Client: The target is the DNA-binding domain of a methylated-DNA-[protein]-cysteine S-methyltransferase. What chemical problem does the site pose?

Consultant: It mixes small nonpolar side chains with polar and charged ones, across helices and loops. A binder has to cover the greasy parts without stranding polar groups away from water. All structures and binding outcomes here come from computation, and none is measured.

Client: The target sequence is: MRADAAWLRRAVAAVVALVPPGRVVSYGDVAELLGVGPRQVGAIMAAGPEPGAAQLPWWRVTNAAGTLPVHLLDEAVAHWRAEGTTLRRDNRGVAIRTRRADLPALADAAEAMLGPLPGGTGLHRTDGSNT

The starting minibinder is: KKKKKKKKKKKKSKEELEEMRQEMLAAAQEVKVLAKEVKSVEELKEIFRKAYAPFMYDDEDEEDDPEYNELYASFDRRMSKLYDAALKRIKALQ

Backbone model:
């Protein structure tokens, strides 16, 4: 089930908000949970929060290498240190291999908030149906 | 509830990689020009946000597409050098 752009924005925000302190996910992780591509997740993250909306813990979402762009690093490092997240040796990101969130638990929490996700059980189509 | 088998995404084609390389070079060059005149860290960060946005989120596991990841790492290093130089200049003005 593909949702409209407004739903996807709320879904990305909800999933990101559920990532615990000290844990991180990649854009690809969020995309897989929501049945979209990492570019769609990135575009939503780049747009920022709506006026009046709370800031998301954006520093808990990185690329697959666990890094963030340089202009975000001074603020992100402060958050990572405050949350006890292990940094990469180069200080350009986090040790995502050891700090990745429990993705099954994140998926369960997101479905509890949002309803069934596009990648969840029951969304798989049989042969001969629209894919 | 069984987990779906993760489908490995295709590596980017050579044409896609070359197009991205040219776009990354153009973005870094634009940042180089704009960053010379910027006087606030807030404005500097916005310039960089816009320049990174087409590339930073379109990332897969490094093992799945090593050529793309090397291309992005090269872009990221160039951007880091530009940012550090501009930030140093701005702080010296304040």
């Amino acid at each position: 089930m593909r949702a409209d752009a407004a739903w996807l924005r709320r879904a990305v925000a909800a999933v990101v908000a559920l990532v615990p302190p000290g844990r991180v996910v990649s854009y690809g992780d969020v995309a897989e949970l929501l049945g979209v591509g990492p570019r769609q997740v990135g575009a939503i993250m780049a747009a920022g929060p709506e006026p009046g909306a709370a800031q998301l813990p954006w520093w808990r979402v990185t690329n697959a290498a666990g890094t963030l762009p340089v202009h975000l690093l001074d603020e992100a490092v402060a958050h990572w240190r405050a949350e006890g997240t292990t940094l990469r040796r180069d200080n350009r990101g986090v040790a995502i291999r050891t700090r990745r969130a429990d993705l099954p638990a994140l998926a369960d929490a997101a479905e509890a908030m949002l309803g069934p996700l596009p990648g969840g059980t029951g969304l798989h189509r049989t042969d001969g149906s629209n894919t | 509830k069984k987990k779906k088998k993760k489908k490995k995404k295709k590596k980017k084609s050579k044409e896609e990689l070359e197009e991205m390389r040219q776009e990354m070079l153009a973005a870094a060059q634009e940042v180089k020009v704009l960053a010379k005149e910027v006087k606030s860290v807030e404005e500097l960060k916005e310039i960089f946000r816009k320049a990174y946005a087409p590339f930073m989120y379109d990332d897969e596991d490094e093992e799945d597409d090593p050529e793309y990841n090397e291309l992005y790492a090269s872009f990221d290093r160039r951007m880091s050098k530009l940012y550090d130089a501009a930030l140093k200049r701005i702080k010296a003005l304040q």

Would S80T, in the binder's fourth helix, be a predicted gain or loss for binding?

Consultant: A gain. Serine lies against the target's V70 and hydrogen-bonds to its R92. Threonine packs against both, so its extra methyl group may fill the space better. The binder's R77 also meets R92, and its K7 pairs with the target's E32. This variant becomes the running best.

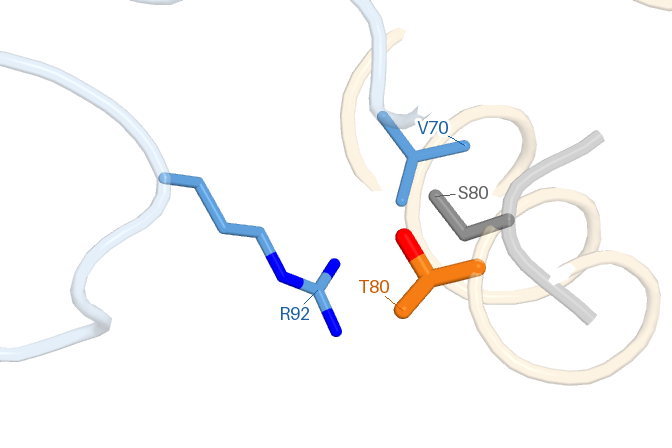
S80T beside the target's V70 and R92, with the old side chain gray, the new one orange and target residues blue. The close-ups each come from a single predicted structure, whose polar contacts are dashed; a bond that most other predictions lack is treated as absent in the text.

Client: Good or bad for modelled binding: F48V, in the second helix?

Consultant: Bad. Phenylalanine spans the target's V70 and H71, while valine reaches only H71, and the binder's Y52 loses touch with H71 too. Thinner packing may be the cost in this setting. F48 stays.

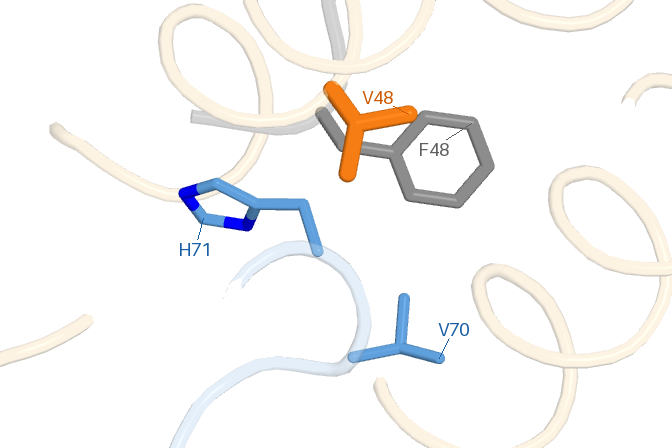
F48V with the target's V70 and H71.

Client: Does predicted binding get worse or better with Y52E, one turn along?

Consultant: Much worse. Tyrosine covers the target's P69, V70 and H71 and hydrogen-bonds to the V70 backbone. With glutamate, no reliable binding arrangement emerges. A carboxylate is probably a poor replacement for a ring on this largely nonpolar surface.

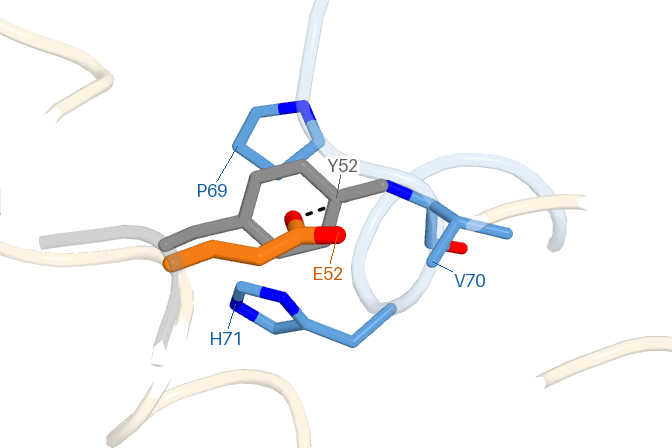
Y52E with the target's P69, V70 and H71.

Client: Does Y52T push the expected affinity up or down?

Consultant: Down. Threonine still touches the target's P69 and H71, but loses both the packing and the hydrogen bond at V70. Since it is uncharged, tyrosine's reach seems to matter as well. Y52 stays.

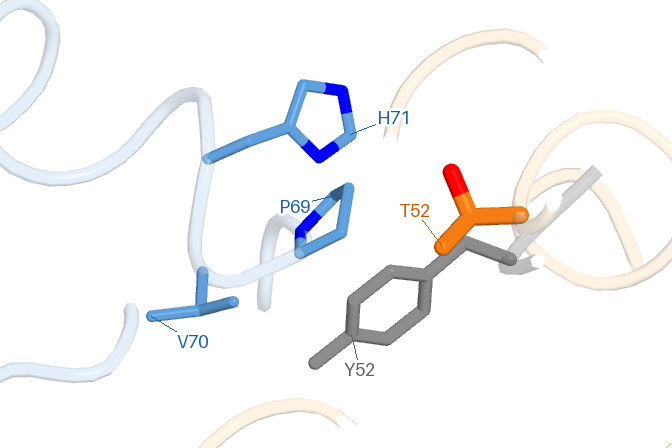
Y52T with the target's P69, V70 and H71.

Client: How do K45H, R49K and E62F together affect the computed favourability of binding?

Consultant: It goes up, and the binder sits differently. In the second helix, H45 keeps contact with the target's H71 but lacks lysine's salt bridge to D74. Position 49 leaves H71 for the target's A46, where lysine packs and hydrogen-bonds to the backbone. In the third helix, F62 rests on the target's N63, whereas glutamate only grazed R97. No substitution can be credited alone, and all three join S80T in the running best.

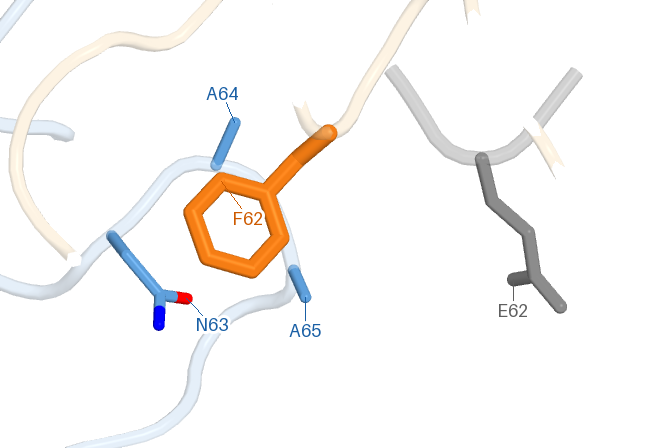
E62F near the target's N63, A64 and A65, with the old binder laid onto the new pose.

Client: How does predicted binding shift, if at all, with S40T?

Consultant: It doesn't shift appreciably. Neither side chain holds any contact with the target from this binder loop, so the added methyl has nothing there to cover. The running best is unchanged.

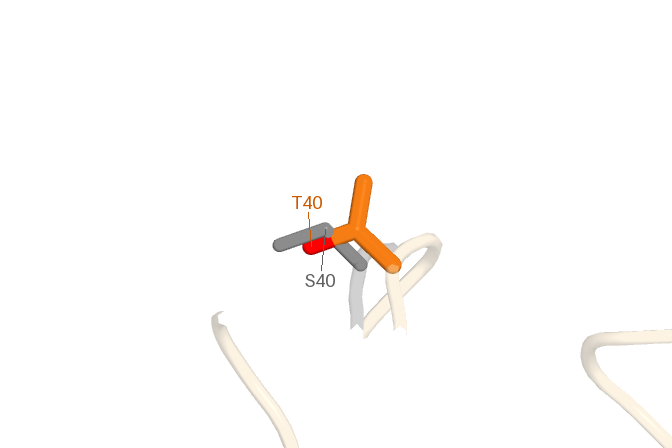
S40T, with no target residue close enough to draw.

Client: Would K39T, next door, be a gain or a loss in the model?

Consultant: Neither one. Lysine and threonine both stay clear of the target. The binder's D58 picks up a contact with the target's R39, without evident benefit.

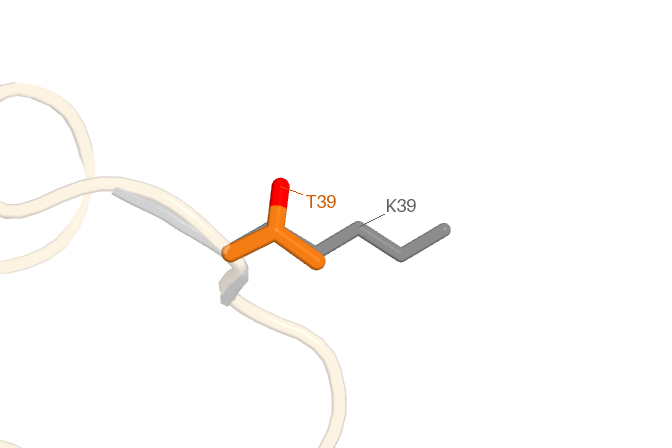
K39T, with no target residue in drawing range.

Client: Is K6A, in the lysine-rich opening stretch, expected to be good or bad for binding?

Consultant: Neither good nor bad. Lysine only brushes the target's T126 and alanine makes no lasting contact, so there seems little to lose.

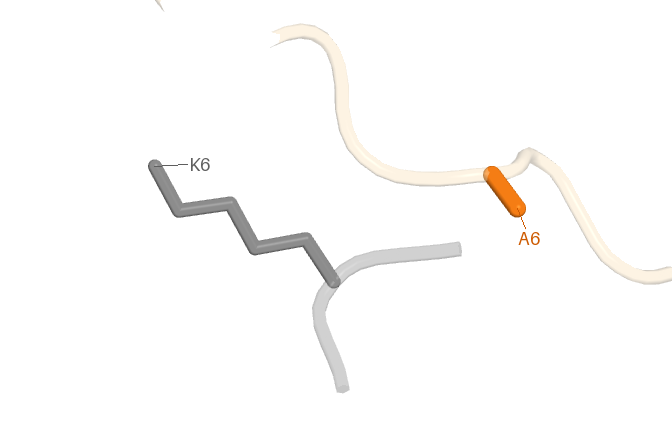
K6A, with the old binder laid onto the new pose and no target residue near enough to show.

Client: Is modelled binding worse or better with A73E, in the fourth helix?

Consultant: Most likely neither. Alanine is out of contact, and glutamate just reaches the target's R88. The charges are opposite, but so glancing an encounter probably adds little. A73 stays.

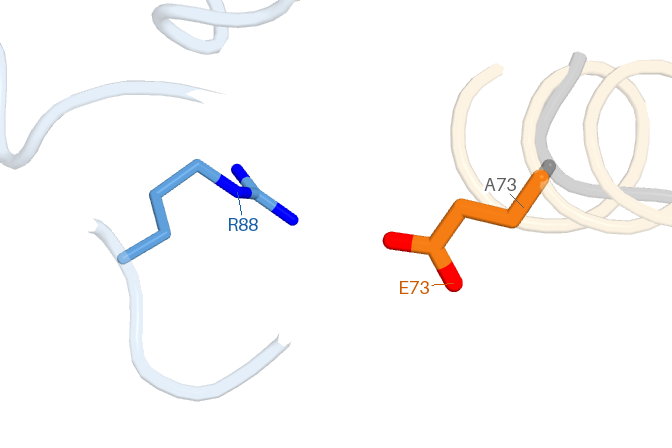
A73E with the target's R88.

Client: Do K6I, E63T and Y72F together move predicted affinity up or down?

Consultant: Down. I6 is out of contact, T63 sits more firmly on the target's A64 than glutamate did, and F72 skims the target's N63 and T67 as tyrosine did. But the binder moves: its M56 leaves the target's Y27, and its D59 loses hydrogen bonds to the target's S26 and G28 backbone. Those losses may outweigh the new contacts, though which substitution causes them is unclear.

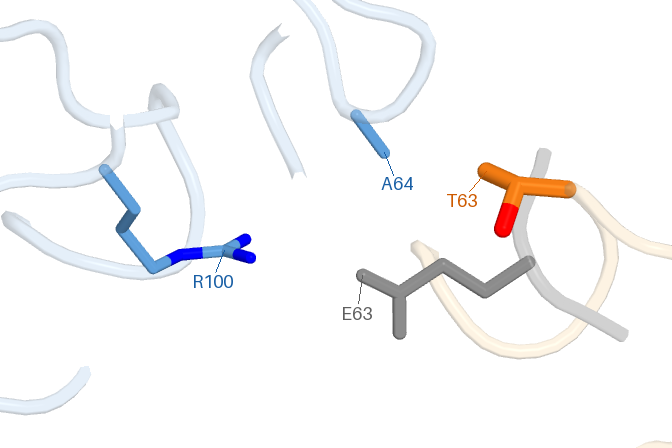
E63T with the target's A64 and R100.

Client: What happens to the computed favourability of binding with K4N, K6A and H45K?

Consultant: It goes down sharply. N4 and A6 are away from the target, and K45 touches its H71 as histidine did. Yet the binder shifts, breaking hydrogen bonds from its Y52, P54 and D59 to the target's V70, R39 and S26, respectively. K6A alone is neutral, which casts suspicion on H45K, but this variant doesn't isolate it.

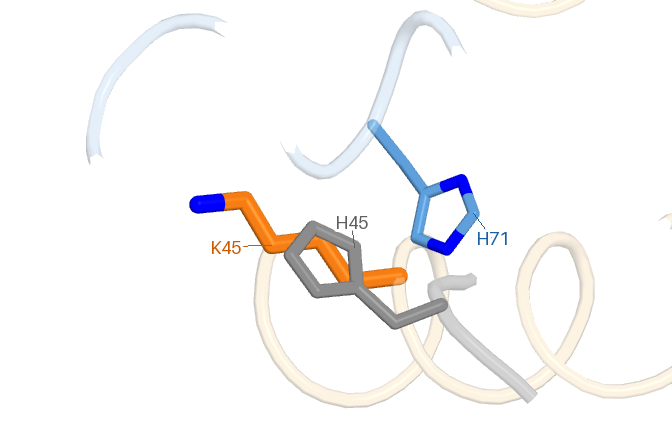
H45K with the target's H71.

Client: How does expected binding shift with K6L, Y52I and D59N?

Consultant: It shifts far downward. L6 makes no stable contact. I52 keeps the target's P69 but loses V70. In the third helix, aspartate hydrogen-bonds to the target's S26 and G28 backbone, while asparagine only skirts P38, N63 and A64 in an altered pose. Removing the charge near the target's D29 might sound helpful, but any relief seems swamped by the combined losses.

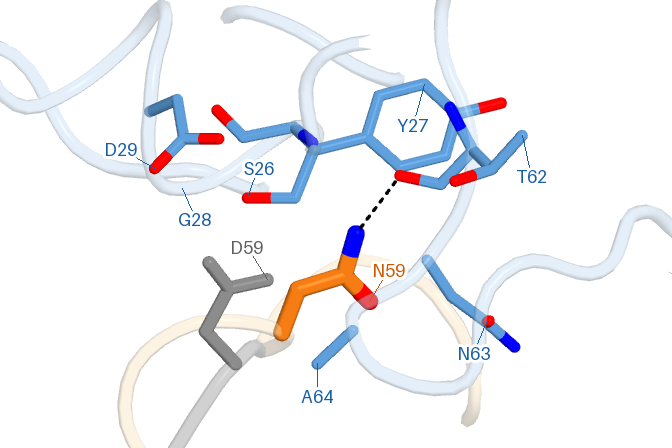
D59N with the target's S26, Y27, G28, D29, T62, N63 and A64.

Client: Would M56W, in the loop after the second helix, be a predicted gain or loss?

Consultant: A large loss. Methionine lies on the target's Y27 and P69. Tryptophan keeps those, reaches L72 and hydrogen-bonds to Y27. However, the binder is displaced: its P54 loses the backbone hydrogen bond to the target's R39, and its D59 lets go of S26 and G28. The rigid, bulky ring probably fits only at its neighbours' expense. M56 stays.

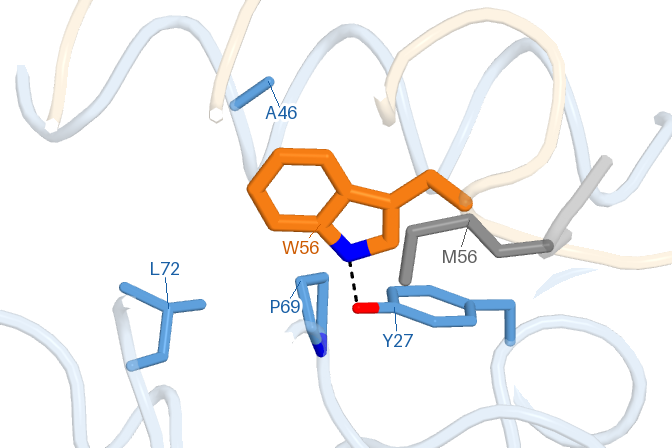
M56W with the target's Y27, A46, P69 and L72.

Client: Good or bad for computed binding: S74K, in the fourth helix?

Consultant: Neither. Serine makes no sustained contact with the target, and the longer, charged lysine finds no partner there either.

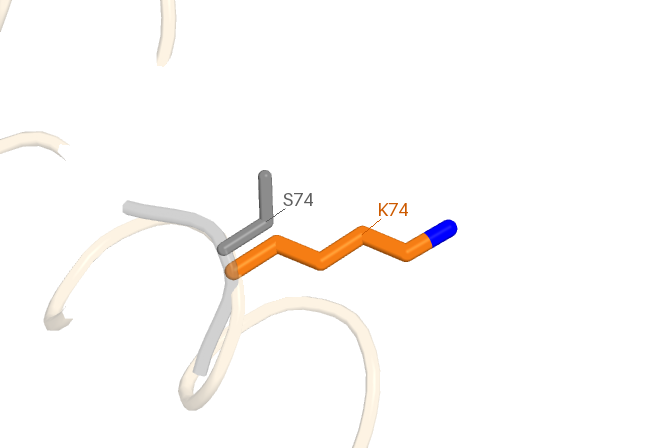
S74K, with no target residue close enough to draw.

Client: Does predicted binding get worse or better with K7G, F48V and N69V?

Consultant: Most likely neither. Position 7 stays out of contact, and V69 gives up asparagine's faint touch on the target's A65. V48 again loses the target's V70, while the binder's F62 gains A64. F48V alone hurts the earlier design, and the contacts don't settle why it is tolerated here. None of these is carried forward.

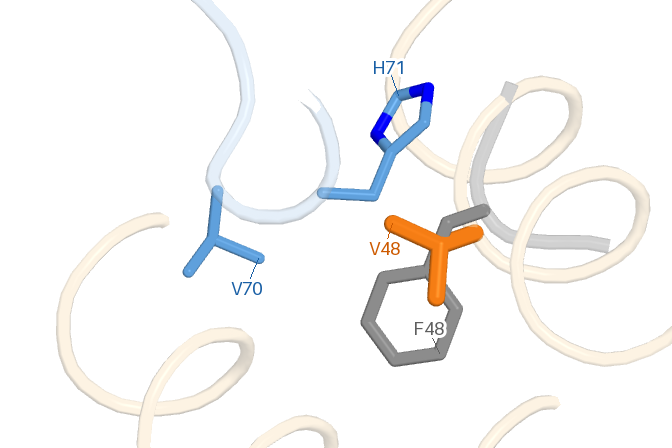
F48V with the target's V70 and H71.

Client: Do K49L, Y57K and D59E push modelled affinity up or down?

Consultant: Far down, with no dependable placement on the target. Leucine cannot supply lysine's hydrogen bond to the target's A46 backbone. Lysine lacks the ring that the binder's loop residue Y57 lays against the target's Y27, R39 and G42, and would put a positive charge near R39. Glutamate may be too long for D59's hydrogen bonds. Any of these could be responsible.

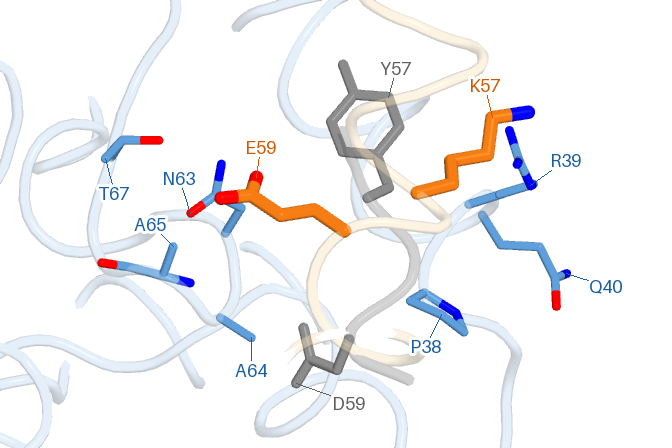
D59E and Y57K laid onto the earlier design's pose, with the target's P38, R39, Q40, N63, A64, A65 and T67.

Client: How is the predicted favourability of binding affected by F48Y, A53E and Y83R?

Consultant: It goes down. Y48 and, in the fourth helix, R83 both keep their predecessors' packing on the target's V70 and H71, and R83 adds a salt bridge to its D74. E53 retains alanine's backbone hydrogen bond to the target's R39. The visible loss is the binder's Y52 hydrogen bond to the V70 backbone, which may explain the decline, though no single substitution can be blamed.

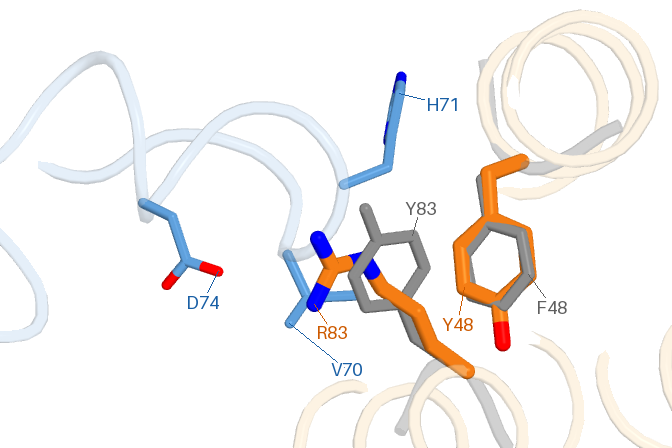
Y83R and F48Y with the target's V70, H71 and D74.

Client: How does computed binding shift, if at all, with K3E, F48L and K49E?

Consultant: It stays about level. Position 3 is off the interface. L48 keeps the target's H71 but not V70, and E49 still leans on the target's A46 without lysine's hydrogen bond. Those contacts appear dispensable in this combination, but the running best stands.

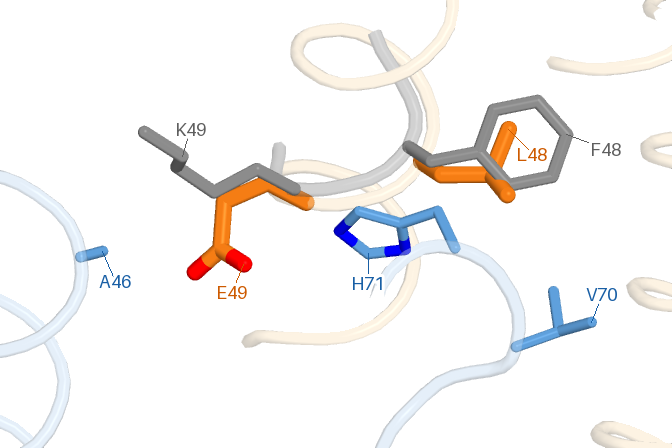
K49E and F48L with the target's A46, V70 and H71.

Client: Would F62W be a gain or a loss for expected binding?

Consultant: A loss. Phenylalanine rests on the target's N63, whereas tryptophan finds no stable contact. The binder moves, and its D59 again parts from the target's S26 and G28. The larger ring probably cannot be accommodated in the same pose.

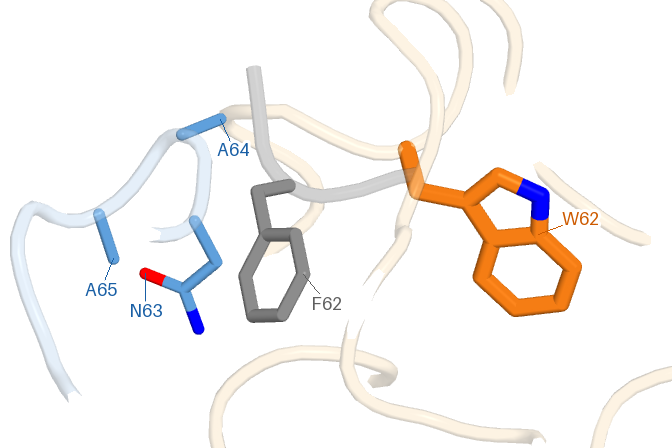
F62W with the target's N63, A64 and A65.

Client: Which design comes out best overall?

Consultant: The one carrying K45H, R49K, E62F and S80T. It is predicted to bind better than the start, with a confidently modelled interface.

Its sequence is: KKKKKKKKKKKKSKEELEEMRQEMLAAAQEVKVLAKEVKSVEELHEIFKKAYAPFMYDDEDFEDDPEYNELYASFDRRMTKLYDAALKRIKALQ

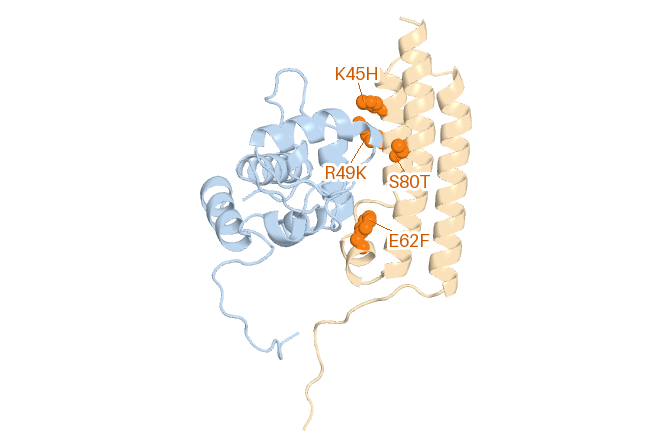
The final complex, with the target pale blue, the binder pale orange and side chains that differ from the start as orange spheres.

Client: So what does this target want from a binder?

Consultant: The predictions favor nonpolar and aromatic cover over the target's P69, V70 and H71. The binder's Y52 is central, combining a ring with a hydrogen bond to the V70 backbone. F48, Y83 and H45 surround it, although position 48 tolerates smaller nonpolar residues in some combinations. Threonine is preferred to serine at binder position 80, beside D76's salt bridge to the target's R92.

Along the binder's loop and third helix, they favor flexible M56 on the target's Y27 and P69, aromatic Y57 against its Y27, R39 and G42, and F62 on its N63. The backbone of the binder's A53 and P54 holds the target's R39, and its short, acidic D59 holds S26 and G28, although the evidence for Y57 and D59 includes no single substitutions.

They disfavor shrinking or charging position 52, tryptophan at 56 or 62, and changes that dislodge D59, even when new contacts appear. Substitutions at binder positions with little or no target contact, such as 39, 40, 73 and 74, make little predicted difference.